# Nanobody mutations at a hydrophobic site on a Fictibacillus polyketide cyclase

A helix-borne phenylalanine stood out at this site, beside a patch of isoleucines and a glycine-rich loop. The target was a Fictibacillus protein annotated as polyketide cyclase / dehydrase and lipid transport, possibly a single domain of it. All structures and outcomes here came from computation, not measurement.

Target sequence: MKSLRTECVLPYPVDVVWKVISDTEKHALWNPQIVSIKGECNKGSSLSVCVRSPVGGGVPFRFKASVKDFDSGKKLAWTGGIPGIMTGYHYWELTGLGDQTRVVQGEVFTGLFTSVLSQKRIDTMRPAYESANTGLEDYLKRHF

Starting nanobody: EVQLVESGGGLVQAGGSLRLSCVASGIDIRNAALAWYRQPPGNERDWVATIFRDSTGYADSVKGRFTVSRDNAKNTLYLQMNSLEPEDTATYYCWDFLNDIWGQGTLVTVSS

Here is the predicted structure of the unmutated complex.
Amino acid sequence: MKSLRTECVLPYPVDVVWKVISDTEKHALWNPQIVSIKGECNKGSSLSVCVRSPVGGGVPFRFKASVKDFDSGKKLAWTGGIPGIMTGYHYWELTGLGDQTRVVQGEVFTGLFTSVLSQKRIDTMRPAYESANTGLEDYLKRHF
Amino acid sequence: EVQLVESGGGLVQAGGSLRLSCVASGIDIRNAALAWYRQPPGNERDWVATIFRDSTGYADSVKGRFTVSRDNAKNTLYLQMNSLEPEDTATYYCWDFLNDIWGQGTLVTVSS
């Protein structure tokens, strides 16, 4: 099992940050890795997610995501990937700090293919996750 | 340099069969994580099948009709497609997950 975790503190209250993160149809406006997300984002729902490769300018591809957590103001998480080979548990966790919000964004990888993922390969994915955090902050600045 | 070259596409009547090939170079497919994706006209690429070591996986829409396999001696990935339907019409791509390399694609057209 391999994982990736990023953290940032955004100068916005948690309810403002949650409004942006929970509106999955608009993720493509701020998250460089997202081409589109379609479907209702509720616990147990399926989303159709089209992404760009996290390690470069790869061709966009679509996968089905299952929403695992939807805890208003606190957590959004889903699973998706290549069934039987590798699954990603993608999550956003929010902690209110008064006028600010701590945002933890991460991925937990499971499945047989994770045995060949090195820490060096995982490190190549980090810029994509950090760019999503930067995009989130930029979007908040433009709209709030 | 890793290269993947698909072949075997064509026009086939509904209910028919085709076998697609993906010849790899620059990698040894015995331990590669490889997948078939398809891109219907006007749409994004959708997952079809995956093979890694002894593990295989299939999209629900193709389960029971398609079989992924490989021939290590020829360094070639196959997709056997049976009971084809018009909805299977797409350009089919093979993909090397680790290196993020796609082939050029092979067009499959299924007529009703």
């Amino acid at each position: 099992m391999k994982s990736l975790r990023t953290e940032c503190v955004l100068p916005y209250p948690v309810d403002v940050v949650w409004k942006v993160i929970s509106d999955t149809e608009k993720h493509a406006l701020w998250n460089p890795q997202i081409v589109s997300i379609k479907g209702e984002c509720n616990k147990g729902s399926s989303l159709s997610v089209c992404v760009r490769s996290p390690v470069g300018g790869g061709v966009p591809f679509r996968f089905k995501a299952s929403v695992k957590d939807f805890d208003s103001g606190k957590k959004l998480a889903w699973t998706g990937g290549i069934p039987g080979i590798m699954t990603g548990y993608h999550y956003w966790e929010l902690t209110g700090l008064g006028d600010q919000t701590r945002v933890v964004q991460g991925e937990v990888f499971t499945g047989l293919f994770t045995s060949v993922l090195s820490q060096k390969r995982i490190d190549t994915m980090r810029p994509a996750y950090e760019s999503a955090n930067t995009g989130l902050e930029d979007y908040l600045k433009r709209h709030f | 340099e890793v290269q993947l070259v698909e072949s075997g596409g064509g026009l086939v009547q509904a209910g028919g069969s085709l076998r697609l090939s993906c010849v790899a170079s620059g990698i040894d497919i015995r331990n590669a994580a490889l997948a078939w994706y398809r891109q219907p006209p006007g749409n994004e690429r959708d997952w079809v099948a995956t093979i890694f070591r002894d593990s295989t996986g299939y999209a629900d829409s193709v389960k029971g009709r398609f079989t992924v396999s490989r021939d290590n001696a020829k360094n070639t990935l196959y997709l056997q497609m049976n009971s084809l339907e018009p909805e299977d019409t797409a350009t089919y791509y093979c993909w090397d997950f680790l290196n993020d390399i796609w082939g050029q694609g092979t067009l499959v057209t299924v007529s009703s």

Numbering runs sequentially along each chain, not by an antibody scheme. The nanobody's CDR2 and CDR3 met that phenylalanine, target F113, while its framework lay against target V59, F61 and R62. Each candidate was made from, and compared with, the best design so far, called the working design. Mutated residues are always the nanobody's, and their contact partners are the target's.

## A33→I + R53→Y + N99→D

A33 in CDR1 packed against target F113, R53 grazed S115 and V116, and N99 brushed R121. The candidate was predicted to impair binding severely. No reliable pose emerged, so crowding of F113 by the larger isoleucine was only a possibility.

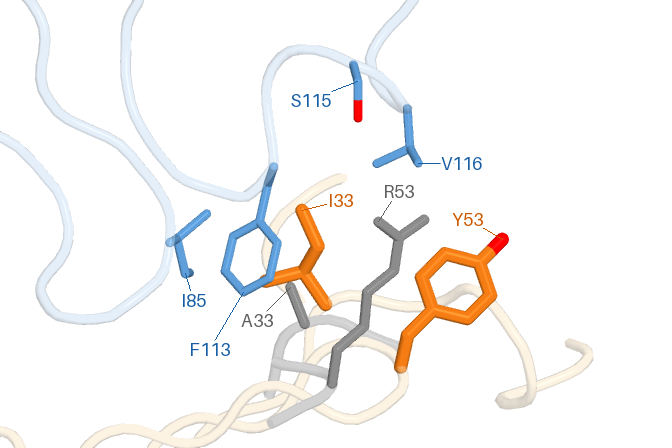
A33→I and R53→Y near target I85, F113, S115 and V116, with old side chains gray, new ones orange and target residues blue. Dashes in these pictures mark polar contacts in a single prediction; the description keeps to bonds found in a majority of the models.

## F52→H + F97→Y + L98→F

All three original residues touched target F113. F52 also met L112, F97 reached I82 and M86, and L98 lay against R121, with a backbone hydrogen bond to it. The result was computed to be highly unfavorable, and its placement was uncertain. More polar rings may have suited this greasy surface poorly.

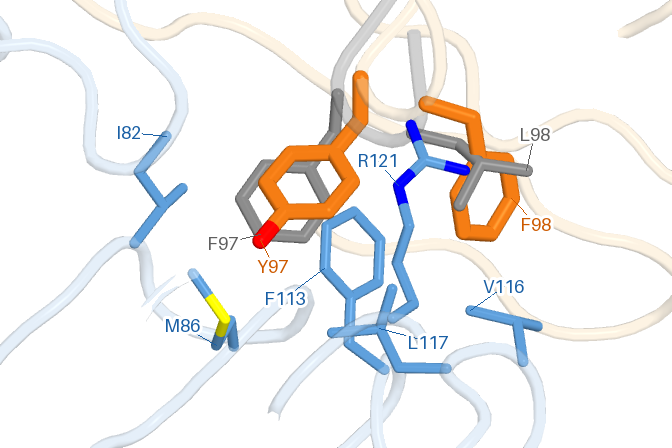
F97→Y and L98→F among target I82, M86, F113, V116, L117 and R121.

## T50→I + R53→D + D100→T

T50 rested on target I82 and I85, R53 skimmed S115 and V116, and D100 hydrogen-bonded to S53. This candidate was inferior by the score. Without a dependable pose, the cause remained unclear.

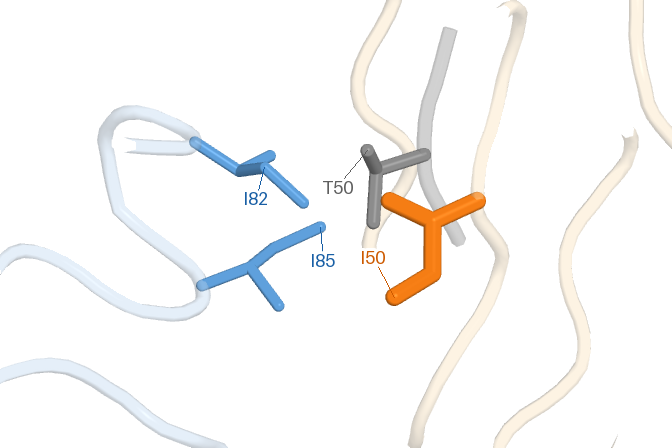
T50→I beside target I82 and I85.

## S55→G + L98→R

S55 in CDR2 lightly touched target G84 and L112, while L98 contacted F113 and R121. The pair was predicted to diminish binding and gave no trustworthy pose. An arginine facing target R121 could have introduced charge repulsion.

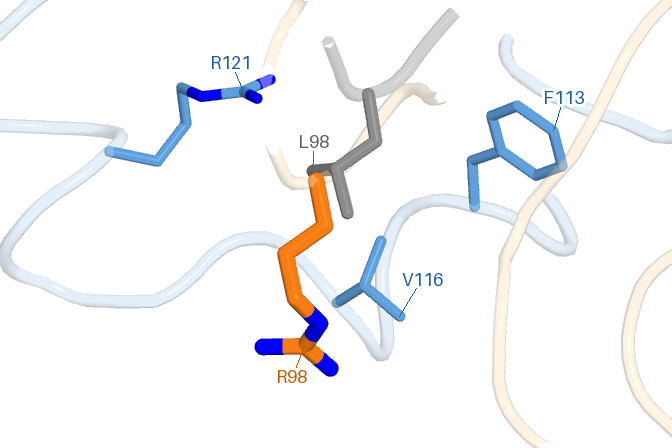
L98→R near target F113, V116 and R121.

## S55→E + F97→W + L98→F

S55 sat at the rim by target G84 and L112, F97 covered I82, M86 and F113, and L98 adjoined F113 and R121. The modelled interface deteriorated, leaving the binding mode unresolved. Two enlarged neighbors in CDR3 may have exceeded the available room.

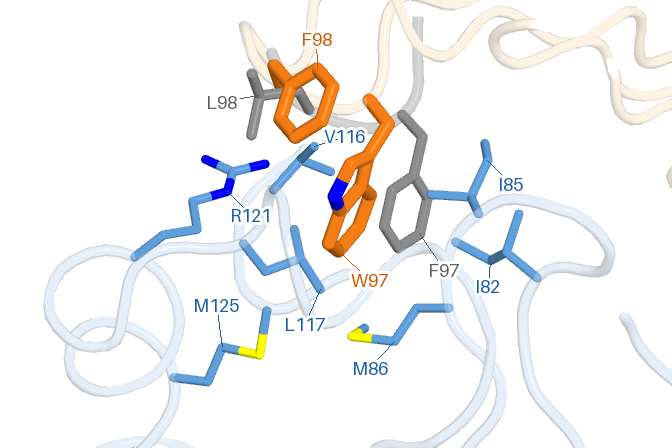
F97→W and L98→F among target I82, I85, M86, V116, L117, R121 and M125.

## F52→I + F97→Y + L98→T

These mutations replaced three side chains surrounding target F113, which between them also reached L112, I82, M86 and R121. The combination was computed to be unfavorable. The model could not place it confidently, though reduced nonpolar coverage of F113 was a plausible cause.

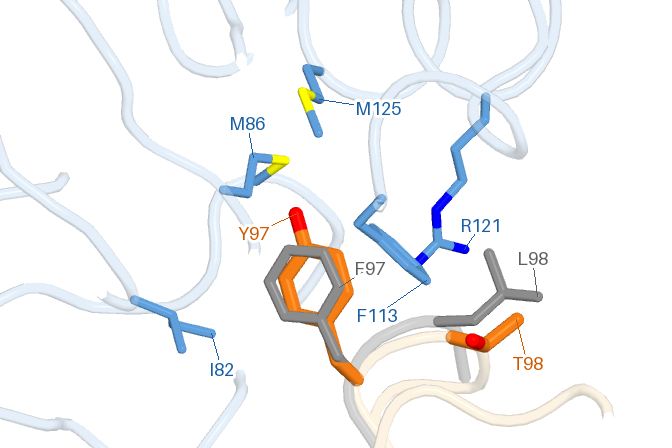
F97→Y and L98→T laid onto the earlier design's pose, with target I82, M86, F113, R121 and M125.

## D100→S

D100 in CDR3 had hydrogen-bonded to target S53. This single mutation was predicted to boost binding greatly, and the candidate became the working design.

S100 bonded instead to the backbone of target P54 and V55. Nanobody W95 gained packing on target V55 and G56, and nanobody F97 also reached V55. Unlike a carboxylate, a hydroxyl can donate a hydrogen bond, and it costs less to bury. The small serine probably let the target loop settle against both aromatic rings.

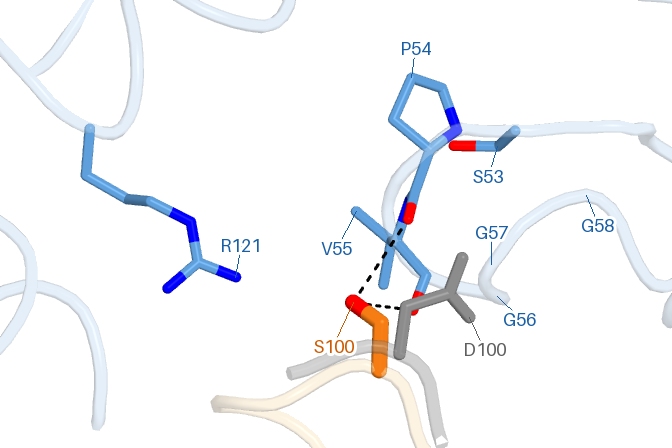
D100→S beside target S53, P54, V55, G56, G57, G58 and R121.

## A35→V + F52→Y + L98→E

A35 had no steady contact, F52 packed on target L112 and F113, and L98 touched F113 with a backbone bond to R121. The modelled interface improved, and all three mutations were carried forward.

The new valine reached target I82, Y52 added I85 to the ring's contacts, and E98 preserved both of leucine's interactions. Nanobody Y37 gained a hydrogen bond to the backbone of target R62. Fuller coverage of the isoleucines may have helped, but no mutation could be credited individually.

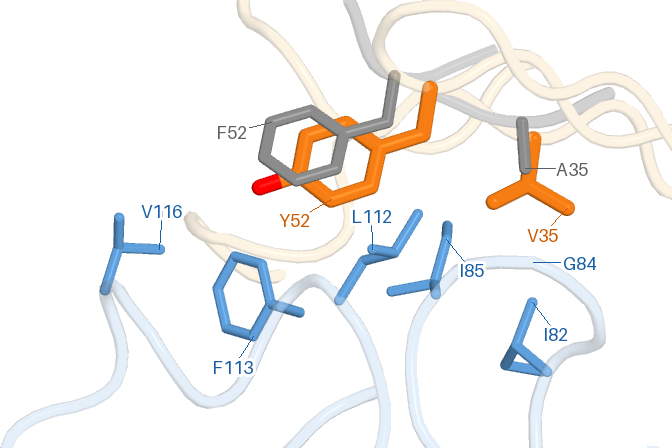
F52→Y and A35→V with target I82, G84, I85, L112, F113 and V116.

## D28→T + G57→Y

Neither D28 in CDR1 nor G57 in CDR2 had made steady contact with the target. The candidate was superior by the score and became the working design.

T28 remained out of contact, while Y57 packed on target P83 and G84. Nanobody R53 gained a hydrogen bond to target S115, and nanobody D46 lost a salt bridge to target R62. Aromatic rings pack well against proline and the exposed backbone at glycine, which made Y57 the likelier contributor, although it was not tested alone.

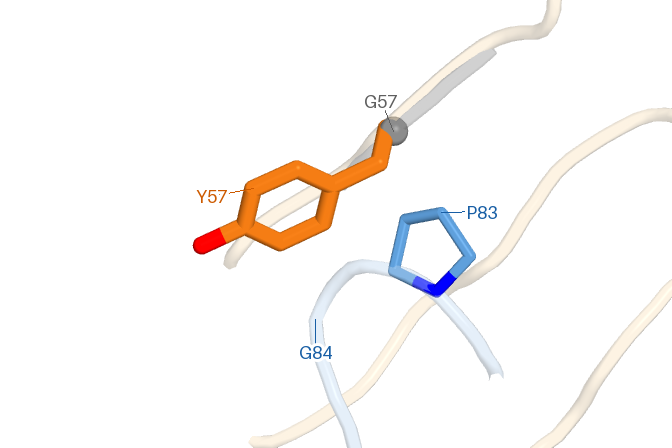
G57→Y beside target P83 and G84.

## L34→Y + Y52→I

L34 only grazed target I85, whereas Y52 spanned I85, L112 and F113. A steep fall in binding was predicted.

Y34 made no steady contact, I52 merely brushed G84 and L112, and nanobody R53 lost its bond to target S115. The short, branched isoleucine apparently could not cover the same ground as a ring. Position 34 usually faces a nanobody's core, so tyrosine there may also have strained the fold.

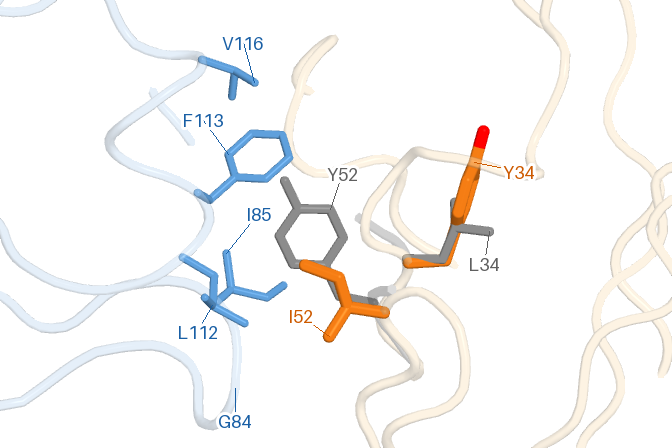
Y52→I and L34→Y with target G84, I85, L112, F113 and V116.

## Y52→F + F97→L + E98→L

Y52 covered target I85, L112 and F113, F97 touched V55, I82, I85, M86 and F113, and E98 met F113 and R121. Together the mutations were predicted to impair binding.

F52 and L98 kept their predecessors' contacts, but L97 no longer reached M86. The bond from nanobody R53 to target S115 also disappeared, while nanobody R45 and D46 gained packing on target F61 and R62, respectively. Incomplete filling at position 97 was one plausible explanation.

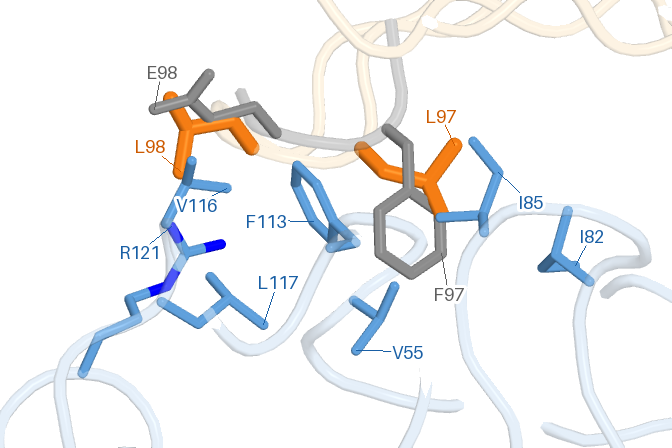
F97→L and E98→L among target V55, I82, I85, F113, V116, L117 and R121.

## I29→V + R53→K + S100→D

I29 had no steady partner, R53 bonded to target S115, and S100 bonded to the backbone of P54 and V55. The modelled interface deteriorated sharply.

Neither V29 nor K53 made steady contact, and D100 returned to target S53. Given serine's large advantage when tested alone, its removal probably explained much of the decline.

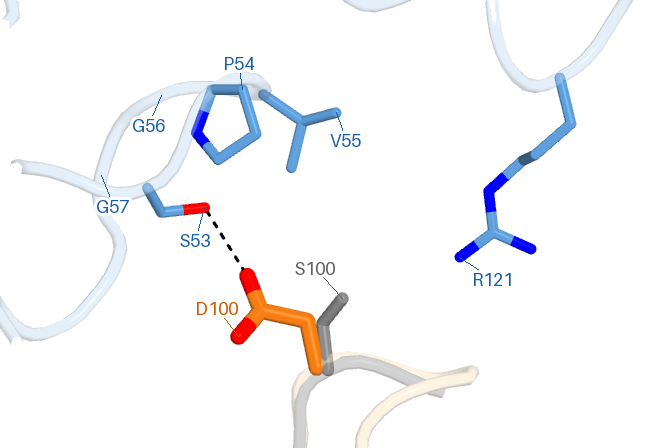
S100→D beside target S53, P54, V55, G56, G57 and R121.

## Y52→R + S100→I

Y52 lay across target I85, L112 and F113, and S100 held the backbone of P54 and V55. This candidate was far inferior by the score.

R52 retained only F113, and I100, lacking a hydroxyl, simply packed on G56. Nanobody Y37 lost its contacts with target I82 and the R62 backbone, and nanobody R53 lost target S115. Both mutations removed interactions, so either could have driven the result.

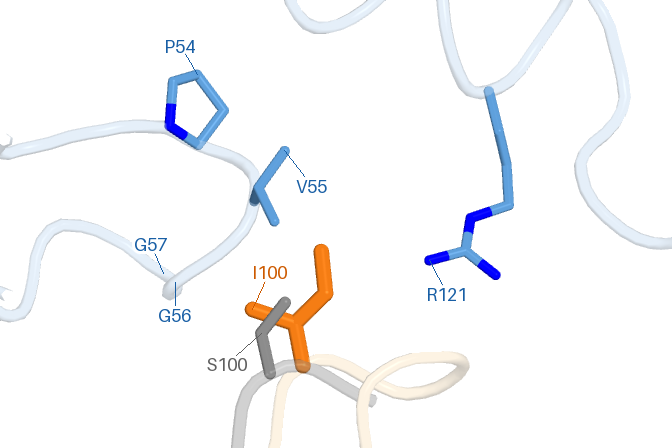
S100→I beside target P54, V55, G56, G57 and R121.

## R53→M

R53 in CDR2 formed a hydrogen bond with target S115. Predicted binding was essentially unchanged, and the working design kept arginine. M53 had no steady contact, suggesting that this peripheral bond contributed little.

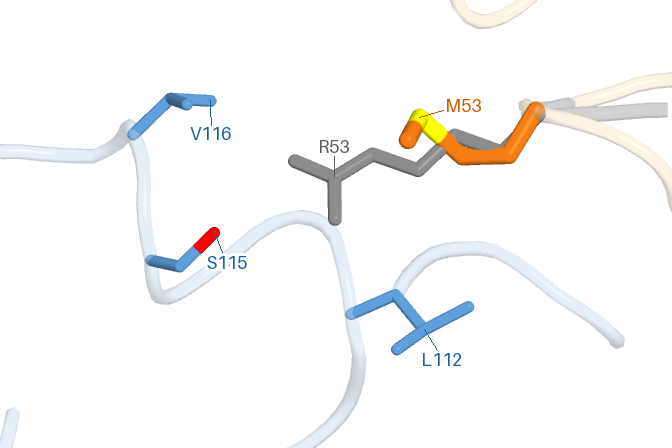
R53→M near target L112, S115 and V116.

## E98→N + N99→D

E98 packed on target F113 and bonded through its backbone to R121, which N99 barely reached. The modelled interface held about level, and neither mutation was kept.

N98 preserved both interactions, D99 still only grazed R121, and nanobody D46 regained its salt bridge to target R62. A backbone bond needs no particular side chain, which may explain the tolerance at position 98.

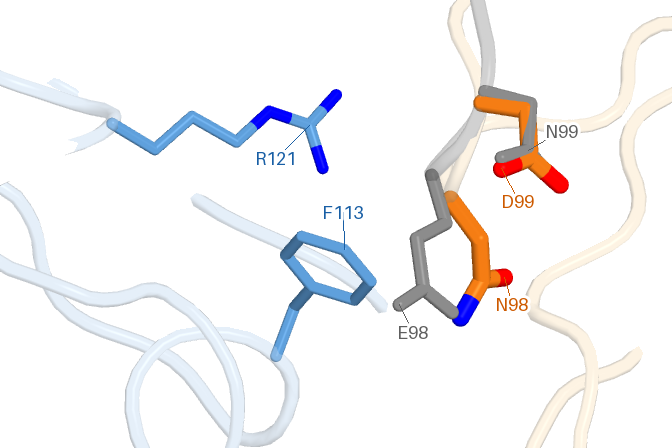
E98→N and N99→D beside target F113 and R121.

## Y57→G + S100→D

Y57 rested on target P83 and G84, and S100 bonded to the P54 and V55 backbone. Restoring both starting residues was computed to be strongly unfavorable.

Position 57 lost contact, while D100 packed on V55 and R121 and bonded to the G56 backbone. Nanobody V35 shifted from target I82 to F113 amid other rearrangements. The new contacts evidently did not make up for losing the serine and tyrosine together.

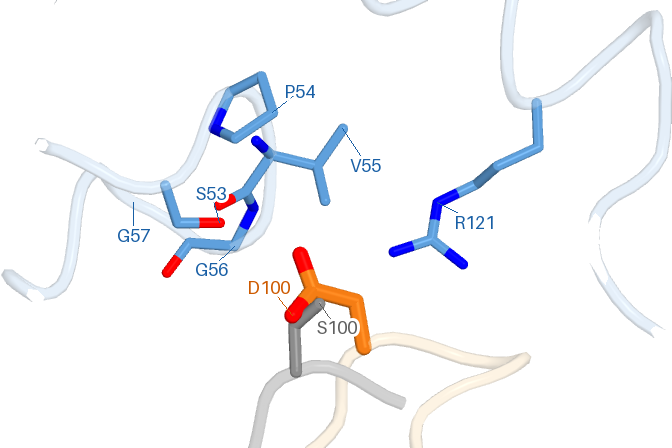
S100→D with target S53, P54, V55, G56, G57 and R121.

## The final design

The best design carried D28→T + A35→V + F52→Y + G57→Y + L98→E + D100→S. It was predicted to bind far better than the start, with a confidently modelled interface.

Final nanobody: EVQLVESGGGLVQAGGSLRLSCVASGITIRNAALVWYRQPPGNERDWVATIYRDSTYYADSVKGRFTVSRDNAKNTLYLQMNSLEPEDTATYYCWDFENSIWGQGTLVTVSS

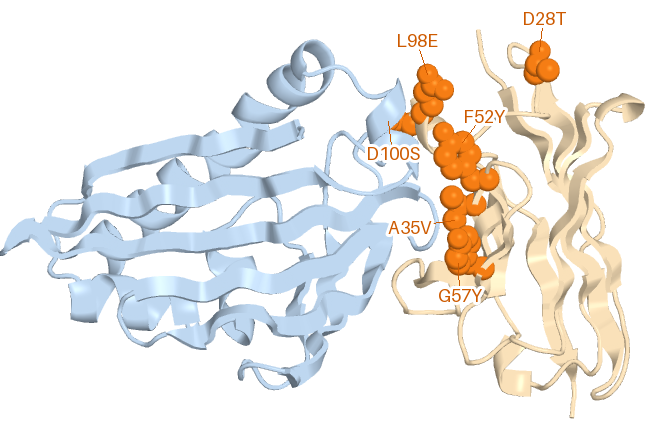
The whole final complex, with the target pale blue, the nanobody pale orange and side chains that differ from the start as orange spheres.

## What the predictions favor

The clearest preference was for serine at nanobody position 100, hydrogen-bonding to the backbone of target P54 and V55. Aspartate fared much worse, and isoleucine and threonine appeared only in inferior combinations.

Aromatic side chains carried the hydrophobic center. The predictions favored tyrosine or phenylalanine at nanobody position 52, over target I85, L112 and F113, and phenylalanine at 97, reaching from target V55 to M86 and F113. Nanobody Y57 on target P83 and G84, and V35 on target I82, belonged to improving combinations. Nanobody Y37, E44, R45, W47, W95 and W102 supplied further contacts, including those along target V59, F61 and R62, but were never varied.

Nanobody position 53 accepted methionine, and 98 accommodated leucine, glutamate or asparagine with its backbone bond to target R121 intact. The predictions argued against histidine, isoleucine or arginine at nanobody position 52, replacing F97, and phenylalanine, arginine or threonine at 98, although each of these warnings rested on combined mutations.